User: The target is a putative PIN family toxin component of a toxin-antitoxin system, from Bacteria candidate phyla.

Target sequence: MRIVLDTNQHISAIIRPNGHPAQIVKLWRIGLIELAISPFILEEFEAVVHRPRIQEKNNLSDADIAEYLEVLGTSAVLVPGTITVNAVPDDPDDNIIIACAIEAEVDMIISGDQHLLSLGSYQGIPIVKAVDFLSSYILPH

Starting minibinder: QKELSKLAFYLLKGFKYMVKYLRANFKNKKYKEKALNYLRKFYKASKDKEEKEKIKSFIKILE

All structures and binding outcomes here are computed predictions, not measurements.

The first candidate makes the binder edits L4Y and S5N. In the opening loop, L4 touches target A66 and E70, and S5 hydrogen-bonds to E70. What happens?

Model: Predicted affinity decreases, so the starting design remains the reference, the best so far on which each candidate builds. Y4 touches only E70, and N5 loses the hydrogen bonding. Either loss could matter.

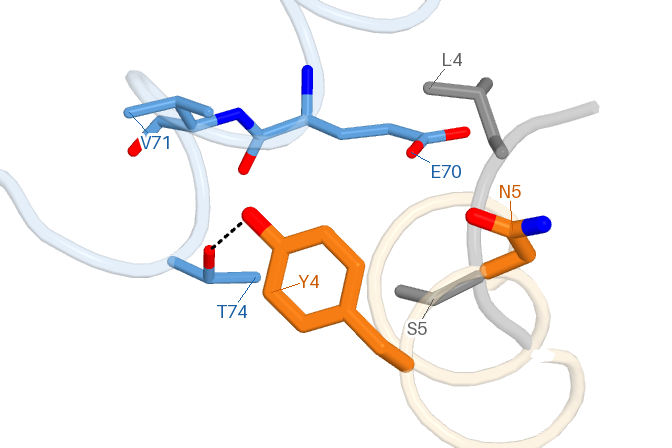
L4Y and S5N near target E70, V71 and T74, with the old binder overlaid on the new pose: old side chains gray, new ones orange, target residues blue. Dashes in these pictures mark polar contacts in a single prediction; some don't hold up in repeat predictions, and the text doesn't count them.

User: What about F15R with V19E in helix 1? F15 contacts target P39, L42 and L78, and V19 contacts P39, F40 and E43.

Model: The modelled interaction gets much weaker, and no reliable pose emerges. Charged side chains probably suit this largely nonpolar patch poorly.

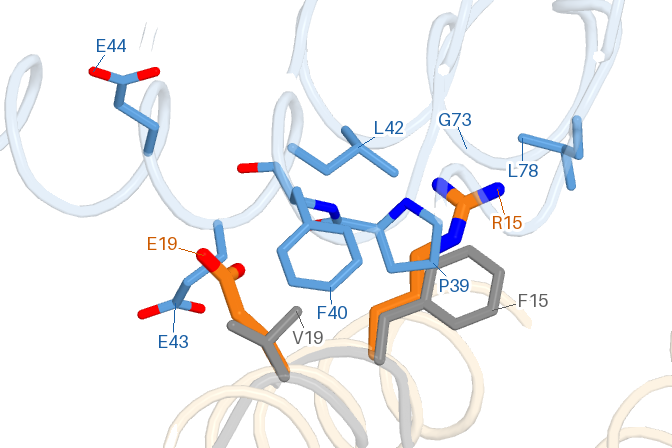
F15R and V19E overlaid on the earlier pose, near target P39, F40, L42, E43 and L78.

User: And L4K alone, replacing the leucine against target A66 and E70?

Model: It underperforms in silico. K4 finds no lasting partner, and binder K54 loses target L78. Leucine's packing seems more useful than a positive charge near E70.

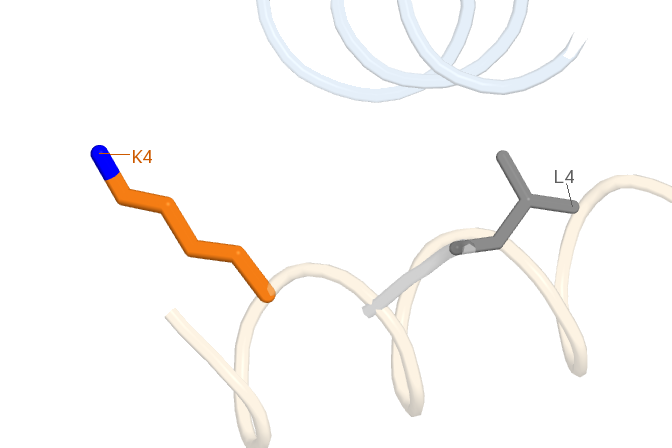
L4K, with the old binder overlaid on the new pose and no target residue close enough to draw.

User: Suppose L4Y comes with A8Y, where both original residues touch target E70?

Model: Predicted affinity decreases sharply, and the binder cannot be placed with confidence. Tyrosine may not fit where alanine sits, though this pair does not isolate that effect.

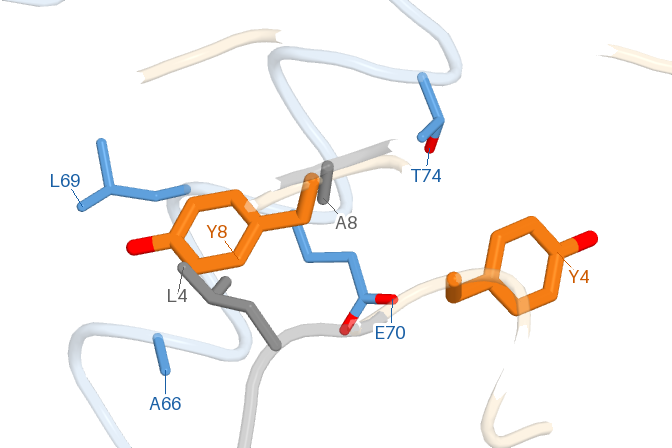
A8Y and L4Y beside target A66, L69, E70 and T74.

User: How do K2Y and M18F fare? Loop residue K2 grazes target D62, A63 and A66, while M18 in helix 1 grazes P39.

Model: This candidate outperforms the reference in silico and replaces it. Y2 lies against target A63, A66, E67 and E70, hydrogen-bonding to E70, while F18 meets P39 and T82. Both rings plausibly turn glancing contacts into closer packing.

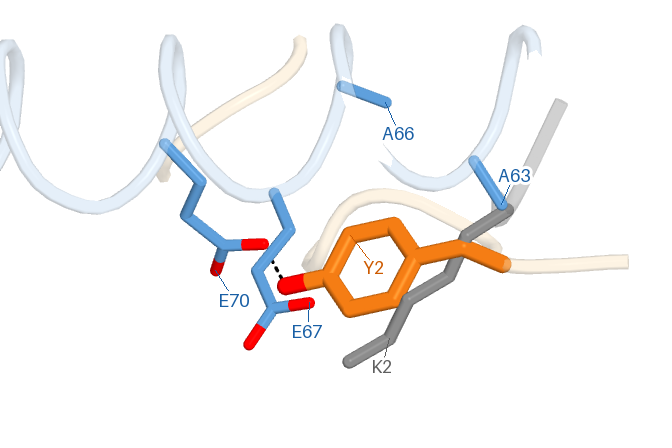
K2Y beside target A63, A66, E67 and E70.

User: Next come L11M and E51H. L11 in helix 1 rests on target G73, and E51 in helix 3 hardly reaches T74.

Model: The modelled interaction gets weaker. Yet M11 and binder L12 gain target L42, while H51 touches T74 and L78 and hydrogen-bonds to the A76 backbone. These added contacts do not explain the result.

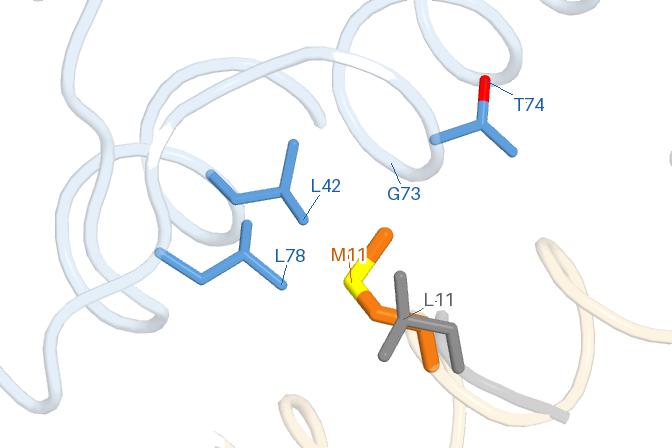
L11M near target L42, G73, T74 and L78.

User: What of A8K with F15V? A8 sits against target E70, and F15 against P39, L42 and L78.

Model: The pair underperforms by a wide margin in silico, with no dependable pose. Valine may leave the nonpolar patch underfilled, and lysine may crowd alanine's site.

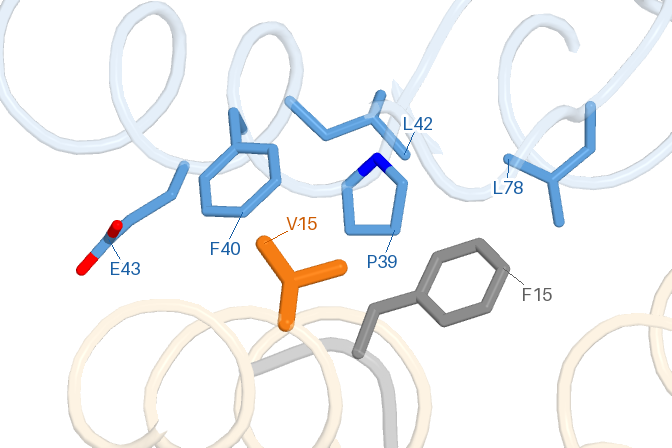
F15V with target P39, F40, L42, E43 and L78.

User: In the current reference, K54 in helix 3 has no stable target contact. What does K54Q do?

Model: Predicted affinity increases, making this the reference. Q54 rests against target L78 and hydrogen-bonds to its backbone, suggesting that a neutral amide suits this loop. Elsewhere, binder L12 gains target L42, and binder Y2 loses its hydrogen bond to E70.

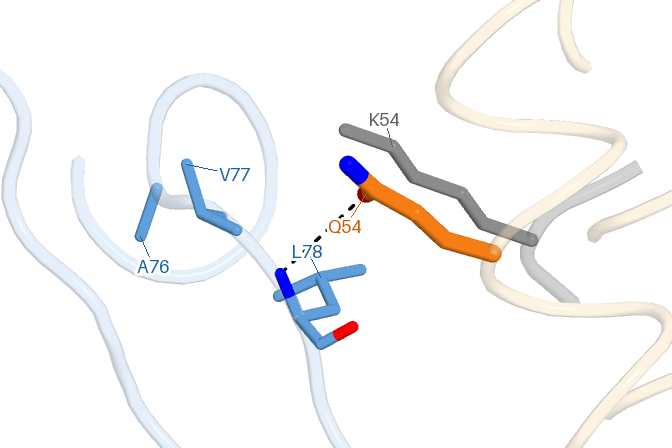
K54Q beside target A76, V77 and L78.

User: How about L4N and K16R? L4 contacts target A66 and E70, and K16 in helix 1 contacts E43.

Model: This candidate underperforms in silico. Binder R16 and R23 form salt bridges with target E46 and E43 respectively, but N4 only brushes the target, and binder Y2 loses A63 and A66. The lost loop packing may outweigh the new charge pairs.

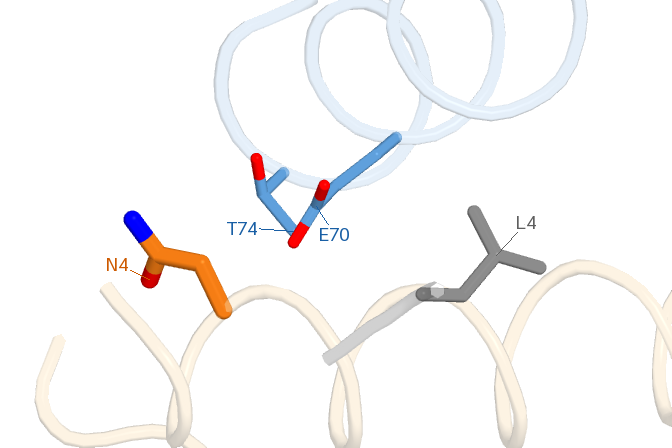
L4N near target E70 and T74, with the old binder overlaid on the new pose.

User: And Q54K with I61V? Q54 bonds to the target's L78 backbone, while I61, also in helix 3, touches P80.

Model: The modelled interaction gets far weaker. K54 only skims target V77 and L78, and V61 skims P80 and T82. Undoing K54Q probably hurts by removing the hydrogen bond, and the shorter valine may add to the loss.

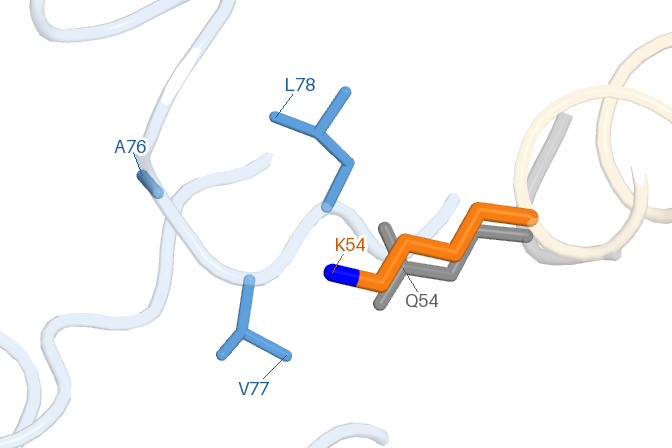
Q54K beside target A76, V77 and L78.

User: S57 in helix 3 makes slight contact with target P80. What follows from S57Q?

Model: Predicted affinity is essentially unchanged, so the reference keeps serine. Q57 still only grazes P80, and binder K16 loses target E43. Position 57 appears peripheral.

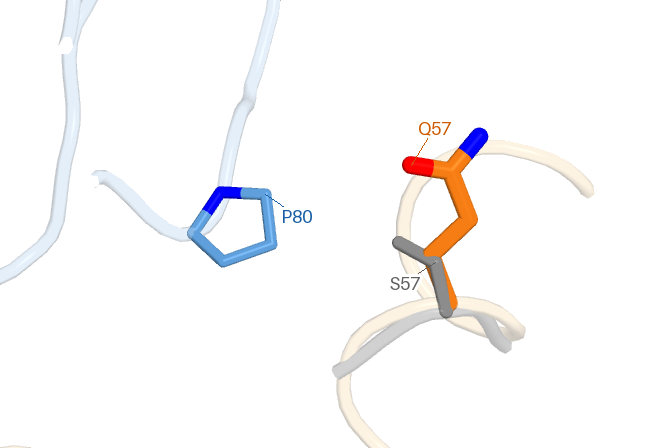
S57Q beside target P80.

User: What about L12R, where the helix 1 leucine nestles against target L42 and L69?

Model: Predicted affinity decreases steeply. R12 forms a salt bridge with target E46 but leaves both leucines. The charge pair apparently cannot replace that hydrophobic packing.

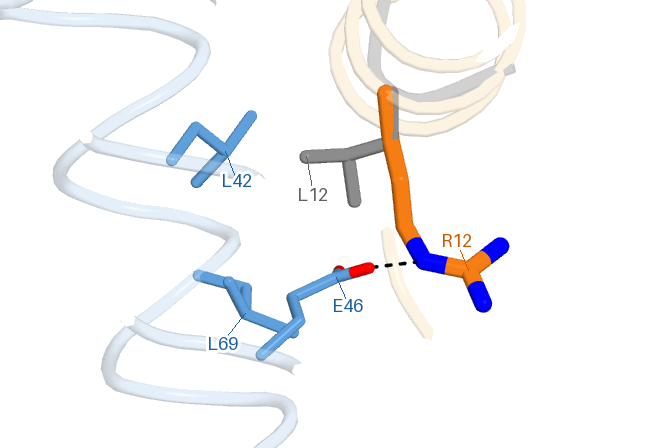
L12R with target L42, E46 and L69.

User: Consider L4N with F18L. L4 touches target A66 and E70, and F18 touches P39 and T82.

Model: In silico, this candidate underperforms heavily and has no trustworthy pose. L4N also appears in an earlier, milder loss, so removing the ring may contribute, but neither edit is isolated.

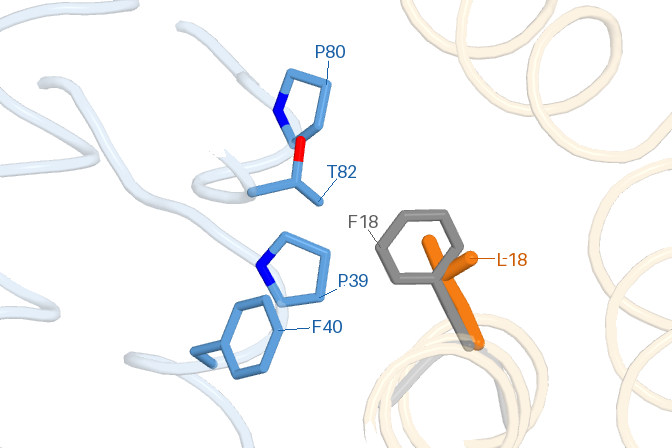
F18L near target P39, F40, P80 and T82.

User: What happens with K16H and L22F in helix 1? K16 contacts target E43, and L22 contacts F40 and T82.

Model: The modelled interaction gets stronger, and both edits enter the reference. H16 has no persistent contact, while F22 keeps F40 and T82. Binder F18 gains target F40, binder Q54 gains V77, and binder R23 forms a salt bridge with E43. Aromatic packing around F40 is a plausible cause, though the edits' contributions cannot be separated.

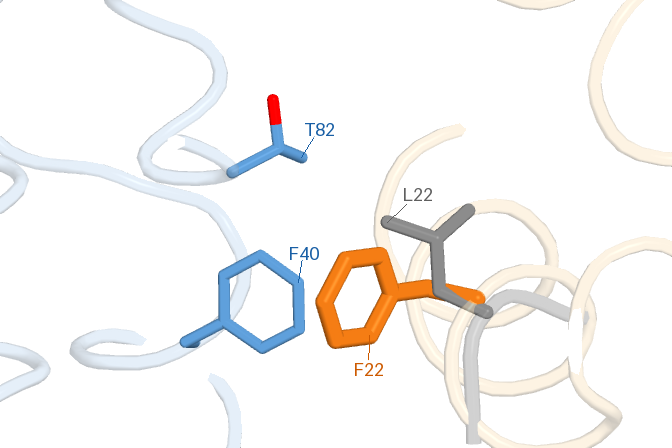
L22F beside target F40 and T82.

User: And F15M with F18V? F15 covers target P39, L42 and L78, while F18 now covers P39, F40, P80 and T82.

Model: There is a large decrease in predicted affinity. M15 keeps the same partners, but V18 retains only P39. Binder S5 loses its backbone hydrogen bond with target E70 and binder L11 loses L78, although Q54 gains a bond to the target's A76 backbone. The rings probably fill this surface better.

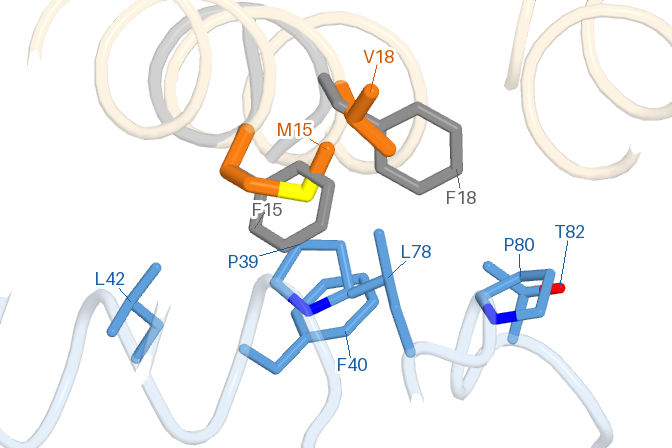
F15M and F18V with target P39, F40, L42, L78, P80 and T82.

User: How do F15N and R23H fare? F15 lies on target P39, L42 and L78, and R23 in helix 1 pairs with E43.

Model: The modelled interaction gets much weaker. N15 keeps only P39, and H23 has no steady partner. Binder Y2 gains target D62, but binder L11 loses its contact with L78, and Q54 its hydrogen bond there. Both reduced nonpolar coverage and the missing salt bridge may contribute.

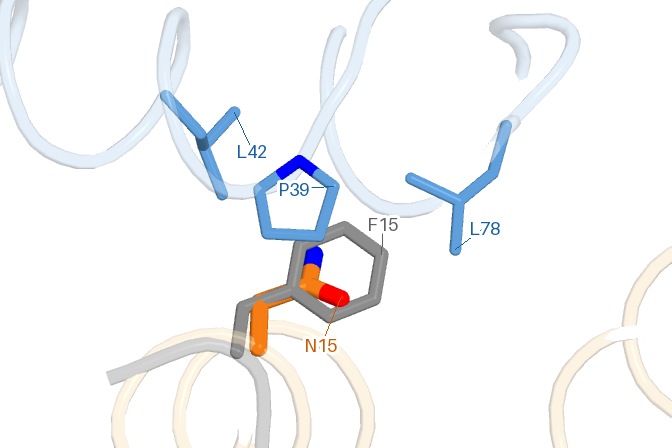
F15N beside target P39, L42 and L78.

User: Which design is best overall?

Model: The one carrying K2Y, K16H, M18F, L22F and K54Q. It far outperforms the starting design in silico, and its interface is predicted with confidence.

Final sequence: QYELSKLAFYLLKGFHYFVKYFRANFKNKKYKEKALNYLRKFYKASKDKEEKEQIKSFIKILE

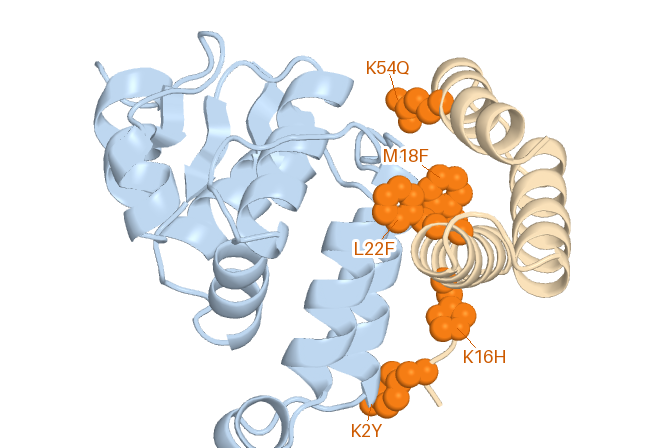
The final complex, with the target pale blue, the binder pale orange and side chains that differ from the start as orange spheres.

User: What does this target want from a binder?

Model: The predictions favor a hydrophobic face on helix 1: leucine at 12 against target L42 and L69, and phenylalanines at 15, 18 and 22 across target P39, F40, L42, L78, P80 and T82. The evidence for those rings comes from paired edits. Binder L11, V19, F58 and I61 extend the nonpolar surface.

Around it, they favor glutamine at 54 to bond with the target's L78 backbone, and the best design pairs its R23 with target E43. Along the target helix bearing A63, A66 and E70, it keeps an aromatic Y2, a nonpolar L4, a hydrogen-bonding S5 and a small A8.

The predictions argue against charge at binder position 12 and against replacing L4 with lysine. Less directly, they discourage charges at 15 and 19, smaller side chains at 15 and 18, and bulk at 8. Avoid trading hydrophobic packing for a salt bridge, since predicted affinity decreases in the candidates that make that exchange.